The target was ribose-phosphate pyrophosphokinase 1 (prs1) from Archaeoglobus fulgidus.

Target sequence: MVILVGGTNGLMALKVAKISGLPLCYSHVDRYPDGEKYFRFASNIDGEDVVIFNSMHPNPDEIIFETLLIAETAYSNGARSVTCVFPYFAYARSLDTVKGEALPIKTVVKVLKAAGVKKIITVDFHLQENVFGVEHVDLTGMEKLAEYCLEEFSDSFTVLAPDEKAAFWAEKFAAKANCDVVALRKIRIDAENVIIDDLRTGVEGDVVIVDDIVSTGGTVCQAARIAKRAGARRVFVACTHAILARDAMMRILESGIEDIVSTDTILSPVSHVSVADVIASALS

Starting minibinder sequence: SPEDKIEELAQLIEKLVDRIEKLASKGDPRELLKEIYELAEAIWRLFEEALKLGNPDIAEEVIQLAEAILDLLEEIYNLLRQGSPEKLRDKIKRLAELIQTLKDKLEQLS

Computed backbone of the complex, before any changes:
Amino acid sequence: MVILVGGTNGLMALKVAKISGLPLCYSHVDRYPDGEKYFRFASNIDGEDVVIFNSMHPNPDEIIFETLLIAETAYSNGARSVTCVFPYFAYARSLDTVKGEALPIKTVVKVLKAAGVKKIITVDFHLQENVFGVEHVDLTGMEKLAEYCLEEFSDSFTVLAPDEKAAFWAEKFAAKANCDVVALRKIRIDAENVIIDDLRTGVEGDVVIVDDIVSTGGTVCQAARIAKRAGARRVFVACTHAILARDAMMRILESGIEDIVSTDTILSPVSHVSVADVIASALS
Amino acid sequence: SPEDKIEELAQLIEKLVDRIEKLASKGDPRELLKEIYELAEAIWRLFEEALKLGNPDIAEEVIQLAEAILDLLEEIYNLLRQGSPEKLRDKIKRLAELIQTLKDKLEQLS
């Protein structure tokens, strides 16, 4: 088993190789003058089980095609199998569509399978179910995030899920932190409009808002305002995947959130919690 | 090409460090935080492009320097968030030194 360096989030691949003791293989990745992607293995991978690392951010379409190109090239050069680690897996927003709407996760899964990908490893996959039709292992960063929050944010806090769907991750986090979980609820005003309900009881002390993904920050900022109105002293955010689109970081800090932490599935100034050891254990 | 992107990112990083040093003397924490975030993004892209060269010696230099650079970025971020600019100048100077070391190593090995 060899770990390919040169995909997106190659720093994760290096960390995992160091922890696992698995050997590295190298590649040259480039573009032709017309914009077509170039890929070549720089290592002999004949007879090897190849592990590809690609977080699907910020350019998910390019990264998906790169993954297909690498997988095909690996088999053409004698690879025995291809495993893909996607620390962040894009296109996992929903399985529900309206008439005429694309379901991109179905397309992505189909092409990964057609390229011969045998196993897929993800971290806190948003859909929470196996959609791949191949072996899938979904890992969690929530225990590592909980340890960080206990050590660096507060030794005592309530976990707040910003909506009922986030409760799944918030409960994993809270189980490690040995603390209470409160989930905010959406109230449907009419067919087109939803608001987040206020907390029915007060909150004392520190609060950590937990979700798998923070993108624009709107949801966590709204949850923080609700927690503050309910009596929270300090409000923090922990998430697995910090996309932090546009001005999200400044919006979060201006909303009265004390700090935010994420894992290194997406690299940012707040990606202080590594999941490389969790991924390394899954490859052994 | 990864080499062309590395040179482009290195030039961007130099400009960002220069702007950050100027903003640090003015004590404007909001604009400074924005520039630090942009710098972190550029540094991550530099690491990724360097690894795409397929050179084991370059990968080793990235491992050795990445942890130190990440730790300094976290320290600078925390100082800005807490409004404690007194130590900020020394941290930014140390970050610029580590970035220059990385750039020198990448040029030497390419």
């Amino acid at each position: 088993m060899v770990i390919l360096v040169g995909g997106t989030n190659g720093l994760m691949a290096l960390k995992v190789a160091k922890i696992s003791g698995l050997p590295l293989c190298y590649s040259h990745v480039d573009r032709y003058p017309d914009g077509e992607k170039y890929f070549r293995f720089a290592s002999n991978i004949d007879g090897e089980d190849v592990v590809i690392f690609n977080s699907m951010h910020p350019n998910p379409d390019e990264i998906i095609f790169e993954t297909l190109l690498i997988a095909e090239t690996a088999y053409s050069n004698g690879a025995r199998s291809v495993t893909c680690v996607f620390p962040y897996f894009a296109y996992a927003r929903s399985l529900d569509t309206v008439k005429g709407e694309a379901l991109p996760i179905k397309t992505v899964v189909k092409v990964l399978k057609a390229a011969g990908v045998k196993k897929i490893i993800t971290v806190d996959f948003h859909l929470q179910e196996n959609v791949f039709g191949v072996e899938h292992v979904d890992l969690t960063g929530m225990e590592k995030l909980a340890e960080y929050c206990l050590e660096e944010f507060s030794d005592s806090f309530t976990v707040l899920a910003p909506d009922e769907k986030a409760a799944f991750w918030a409960e994993k986090f809270a189980a490690k932190a040995n603390c209470d979980v409160v989930a905010l609820r959406k109230i449907r005003i009419d067919a087109e409009n939803v608001i987040i309900d206020d907390l029915r009881t007060g909150v004392e002390g520190d609060v950590v808002i937990v979700d798998d993904i923070v993108s624009t920050g709107g949801t966590v900022c709204q949850a923080a305002r609700i927690a503050k109105r309910a009596g929270a002293r300090r409000v923090f955010v922990a998430c697995t995947h910090a996309i932090l689109a546009r001005d999200a970081m400044m919006r979060i800090l201006e909303s009265g959130i004390e700090d935010i932490v994420s894992t290194d599935t997406i690299l940012s100034p707040v990606s202080h919690v590594s999941v490389a050891d969790v991924i390394a254990s899954a490859l052994s | 090409s990864p080499e062309d992107k590395i040179e482009e990112l290195a030039q961007l990083i130099e400009k960002l460090v220069d702007r950050i040093e100027k903003l640090a003397s003015k004590g404007d924490p909001r604009e400074l935080l924005k520039e630090i975030y942009e710098l972190a993004e550029a540094i991550w892209r530099l690491f990724e492009e360097a690894l795409k060269l397929g050179n084991p010696d370059i990968a080793e230099e990235v491992i050795q320097l990445a942890e130190a650079i990440l730790d300094l970025l976290e320290e600078i971020y925390n100082l800005l968030r807490q409004g404690s600019p007194e130590k900020l100048r020394d941290k930014i100077k140390r970050l610029a030194e580590l970035i220059q070391t990385l750039k020198d190593k990448l040029e030497q090995l390419s």

All structures and effects on binding here were predicted by computer, not measured.

## Candidate 1: E48M+L80A

With E48M+L80A, predicted affinity was far lower than for the starting design, which remained the reference. E48, on binder helix 2, had hydrogen-bonded to the backbone of target N9, while L80, on helix 3, had no consistent partner. The mutant could not be placed reliably on the target. Methionine is a poor hydrogen-bond acceptor, which may have mattered, but the two mutations could not be judged separately.

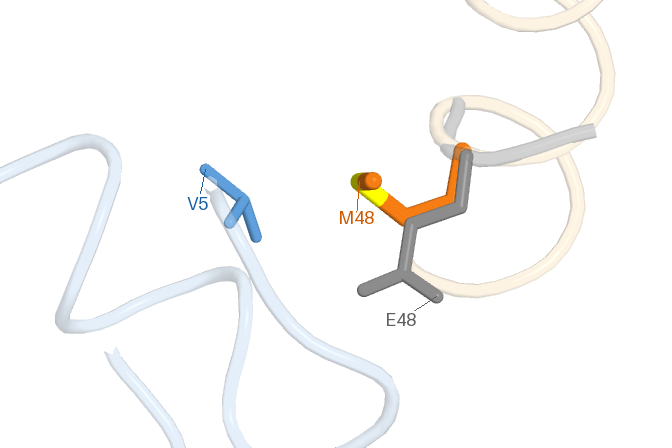
E48M near target V5, with the old binder overlaid on the new pose, the old side chain in gray, the new one in orange and the target in blue. Dashes in these pictures mark polar contacts in a single prediction; the text goes by what most predictions agree on, which may be fewer bonds.

## Candidate 2: E41L

E41L was predicted to boost binding and became the reference. The glutamate on binder helix 2 had made no lasting contact, whereas leucine grazed target L267. Binder K52 also gained a backbone hydrogen bond to target H28. A nonpolar side chain plausibly suited L267 better than a charge did, though so light a touch may not explain the whole gain.

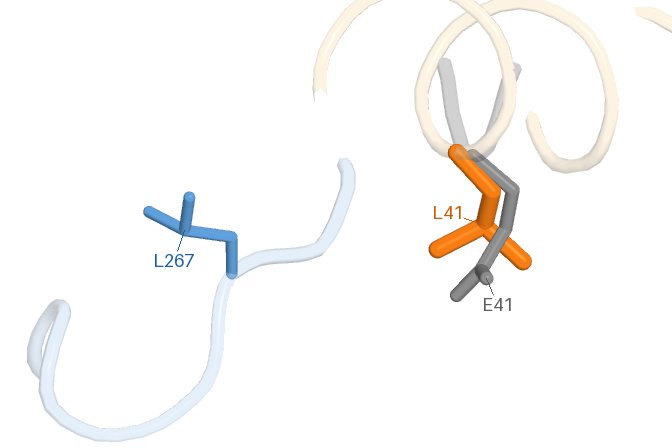
E41L beside target L267.

## Candidate 3: L41E+L51F+L80A

L41E+L51F+L80A gave a far poorer predicted binder and was dropped. On binder helix 2, L51 had nestled against target V5, G10 and L14, but phenylalanine kept only L14. Position 41 lost touch with target L267, and hydrogen bonds from binder E48 to target G10 and binder Y77 to target D259 disappeared. The rigid ring may have fitted badly, although its effect was not isolated.

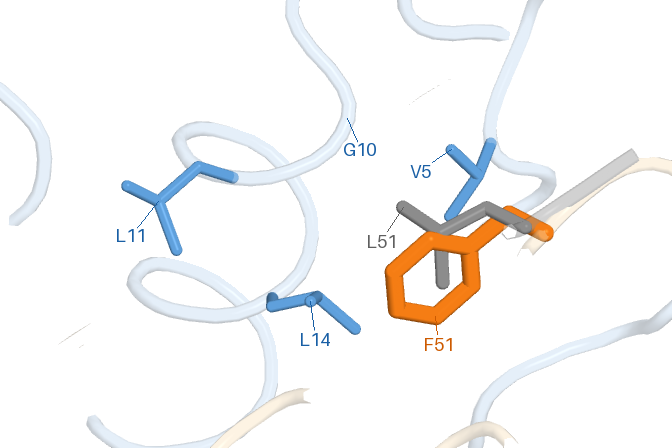
L51F with target V5, G10, L11 and L14.

## Candidate 4: L80A

Predicted affinity was slightly higher with L80A alone, so it joined E41L in the reference. Neither leucine nor alanine at this position engaged the target. Elsewhere, binder W44 gained contact with target L11, while binder E48 lost its packing against target N9 and its hydrogen bond to G10. These shifts did not clearly explain the gain, but the result made L80A an unlikely cause of the earlier losses.

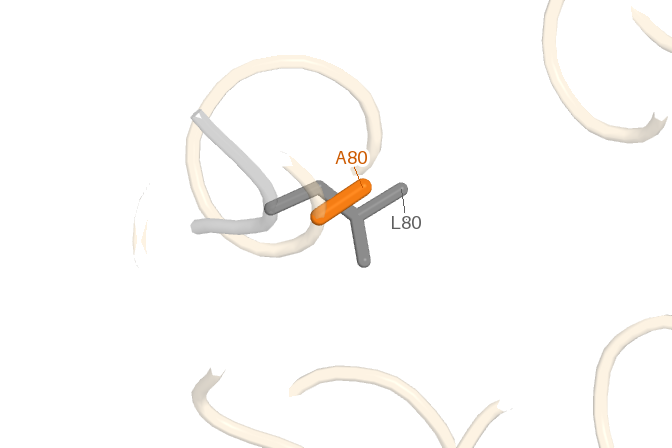
L80A, with no target residue near enough to draw.

## Candidate 5: L41E+E48D

L41E+E48D left predicted affinity about the same, and the reference stood. Position 41 gave up its brush with target L267. The shorter aspartate at 48 kept the contact with target T8 and the hydrogen bond to N9's backbone, and added packing against G7 and a bond to G10's backbone. Either acid appeared to suit this target loop, probably because carboxylates readily accept hydrogen bonds from backbone NH groups.

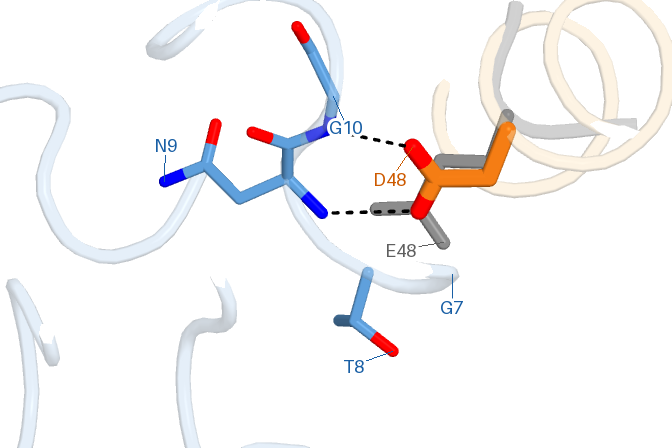
E48D beside target G7, T8, N9 and G10.

## Candidate 6: L41W

L41W was predicted to diminish binding slightly and was not kept. Where leucine had skimmed target L267, tryptophan lay against H57 and I266. Binder L70 and Y77 also picked up contacts with target L267 and P269, respectively. The extra contact brought no benefit, perhaps because the bulky ring was harder to accommodate.

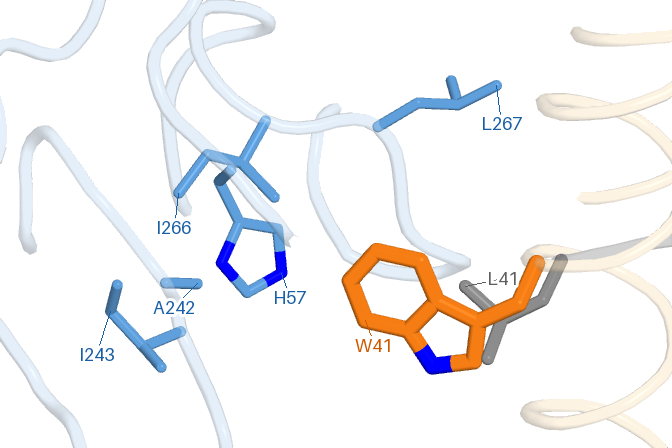
L41W among target H57, A242, I243, I266 and L267.

## Candidate 7: L41E+W44Y

Predicted binding was essentially unchanged by L41E+W44Y, so neither mutation was adopted. W44, on binder helix 2, had rested against target L11 and L267. Tyrosine met L267 and S268 instead and hydrogen-bonded to the S268 backbone, while binder E48 regained its bond to target G10. These gains may have offset the loss of binder L41 and of the contacts from positions 44 and 66 to target L11.

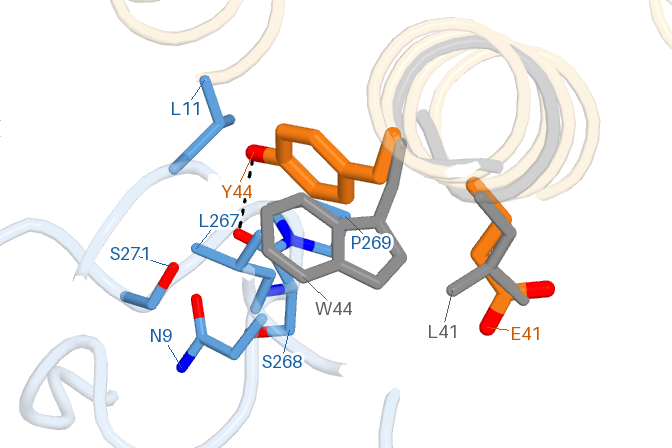
W44Y+L41E with target N9, L11, L267, S268, P269 and S271.

## Candidate 8: K34E+L41E

K34E+L41E made a much poorer predicted binder and was discarded. K34, on binder helix 2, had lightly touched target D247 and M250, and the mutant had no dependable bound structure to compare. Since L41E had been tolerated in candidates 5 and 7, suspicion fell on K34E, which could have turned an attraction to the acidic D247 into repulsion.

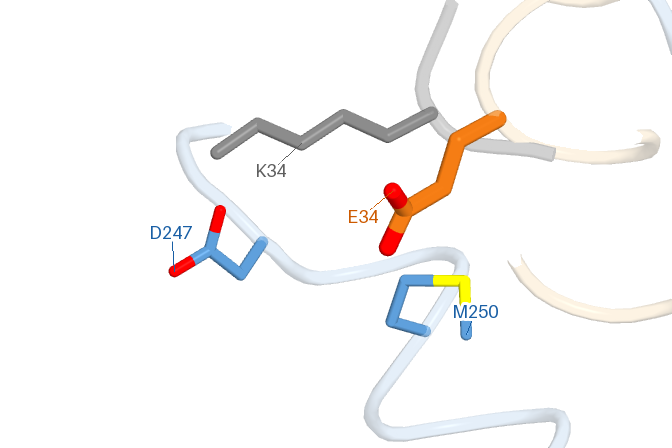
K34E near target D247 and M250.

## Candidate 9: W44F

W44F was predicted to boost binding slightly, and the reference became E41L+W44F+L80A. Tryptophan had contacted target L11 and L267, whereas phenylalanine settled against L267 and S268, as tyrosine had. The smaller ring may have fitted this target loop a little more comfortably, and tyrosine's hydrogen bond seemed dispensable.

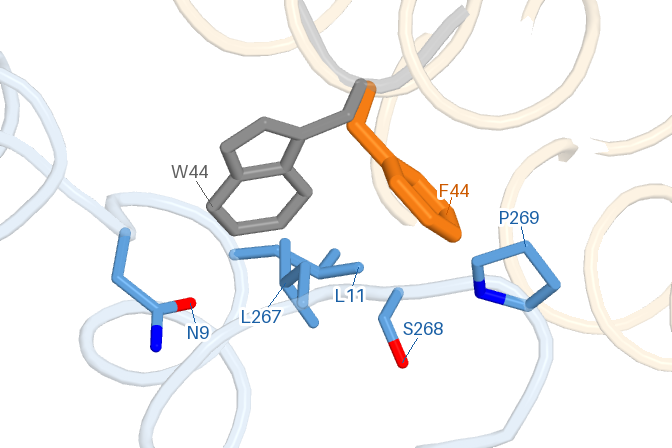
W44F with target N9, L11, L267, S268 and P269.

## Candidate 10: L41E+F44W+E48Q

Predicted affinity was far lower for L41E+F44W+E48Q, leaving the reference in place. No trustworthy pose emerged, so the new contacts were unknown. Two mutations undid earlier gains, and the third removed the charge beside target T8 and N9. Together with the methionine and aspartate results, this suggested that binder position 48 needed a carboxylate, though none of these substitutions was tested alone.

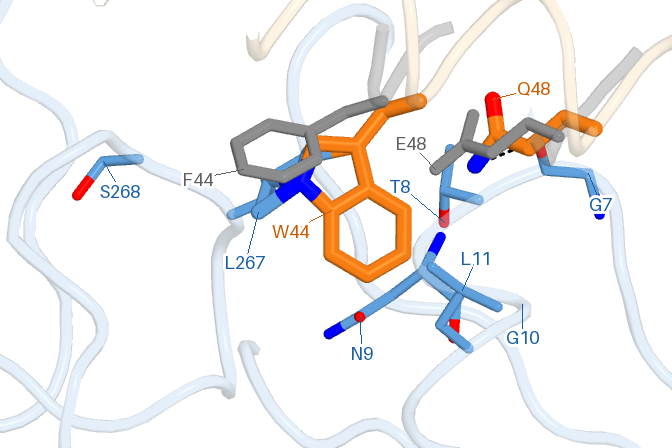
E48Q+F44W with target G7 through L11, L267 and S268.

## Candidate 11: K34V

K34V produced a poorer predicted binder and was set aside. Valine sat more firmly against target M250 than lysine had, but binder L33 lost its own contact there. Binder Y37 shifted from target M249 to L244 and R246, and binder E48 lost contact with target T8. Both replacements tried at 34 removed a positive charge near target D247, so lysine may have contributed electrostatically despite making little direct contact.

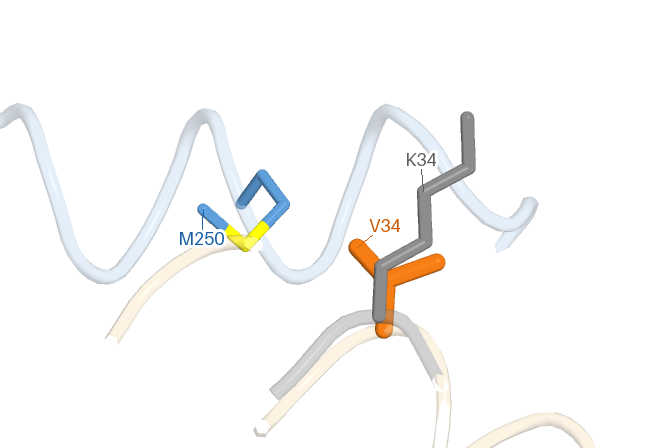
K34V beside target M250.

## Candidate 12: A40S+L41E+F44W

A40S+L41E+F44W was predicted to diminish binding and was not carried forward. Serine at 40, on binder helix 2, still touched target P269, and the restored W44 reached L267, S268 and P269. However, position 41 lost its contact, and binder E74 lost its hydrogen bond to target Y148. A hydroxyl may have been unwelcome against the nonpolar proline ring, but the two reversions could also have caused the decline.

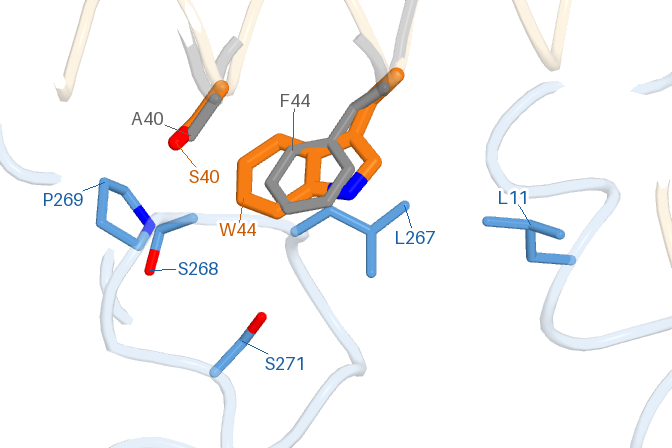
F44W+A40S with target L11, L267, S268, P269 and S271.

## Candidate 13: L41E+F44W+A59V

With L41E+F44W+A59V, predicted affinity was slightly lower, and the reference held. A59, on binder helix 3, had just reached target L14 and Y26, while the larger valine leaned against Y26. Among other shifts, binder E74 again lost its bond to target Y148. The reversions alone might have explained the small drop, suggesting that valine was tolerated.

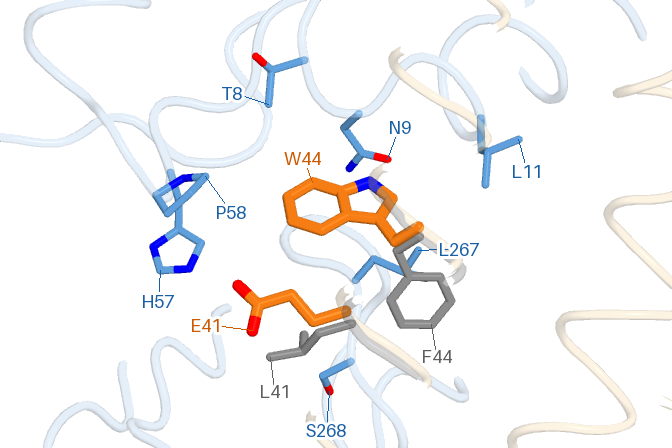
F44W+L41E with target residues including N9, L11, H57, L267 and S268.

## Candidate 14: A40M+L41E+F44W

A40M+L41E+F44W was a far poorer predicted binder and was rejected. Methionine kept alanine's contact with target P269, but binder Y77 lost its hydrogen bond to target D259, binder R30 stopped packing against target E254, and binder E74 switched its bond from target Y148 to H272. The same reversions had cost little in candidate 13, so the long side chain at 40 probably crowded the interface.

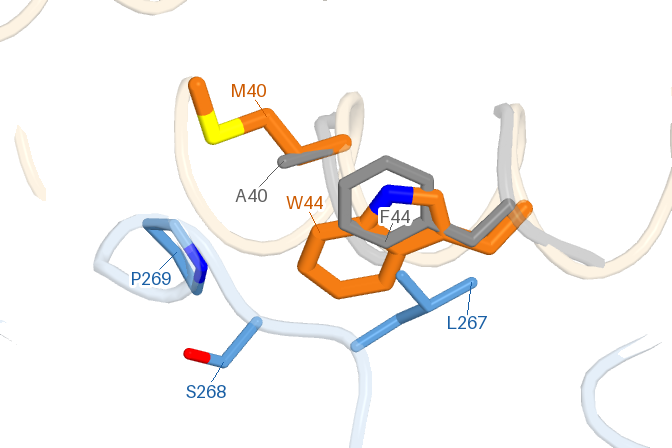
F44W+A40M with target L267, S268 and P269.

## What the predictions favor

The best design was candidate 9, carrying E41L+W44F+L80A. Its predicted affinity was far higher than the starting design's, and its interface was modelled with confidence.

Final sequence: SPEDKIEELAQLIEKLVDRIEKLASKGDPRELLKEIYELALAIFRLFEEALKLGNPDIAEEVIQLAEAILDLLEEIYNLARQGSPEKLRDKIKRLAELIQTLKDKLEQLS

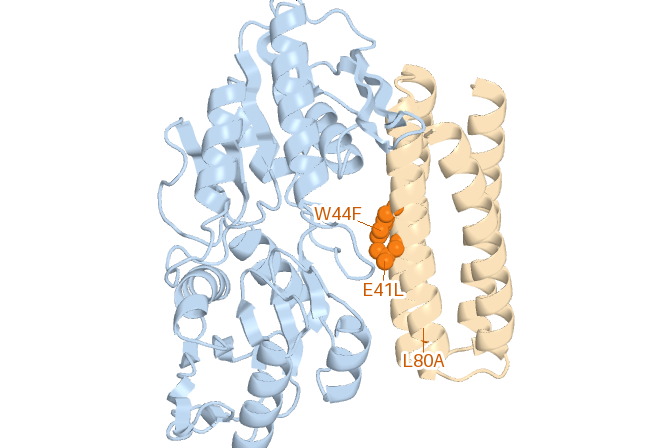
The final complex, with the target in pale blue, the binder in pale orange and the side chains changed by E41L+W44F+L80A as orange spheres.

The predictions favor a binder that covers two largely nonpolar target patches. Binder F47, L51, V62, I63 and A66 cover the area around target L11 and L14, while binder Y37, A40, F44 and Y77 line the target loop from L267 to V270. The preferred choices appear to be a small nonpolar residue at 40, leucine at 41 and 51, and an aromatic ring at 44, with phenylalanine narrowly ahead of tryptophan. Alanine at 80 helps slightly for unclear reasons.

Polar anchors surround these patches. The models favor an acid at binder position 48 for the backbone around target N9, and lysine at binder position 34. They also retain salt bridges from binder R30 to target D247 and E254 and from binder R81 to target D259, plus backbone pairing of binder K52 and G54 with target V29 and S27.

The changes to avoid are removing the charge at 34 or 48, adding bulk or polarity at 40, and placing a large ring at 51 or, more mildly, at 41. Only K34V and L41W among these were tested alone, so the other warnings are inferred from combined mutations.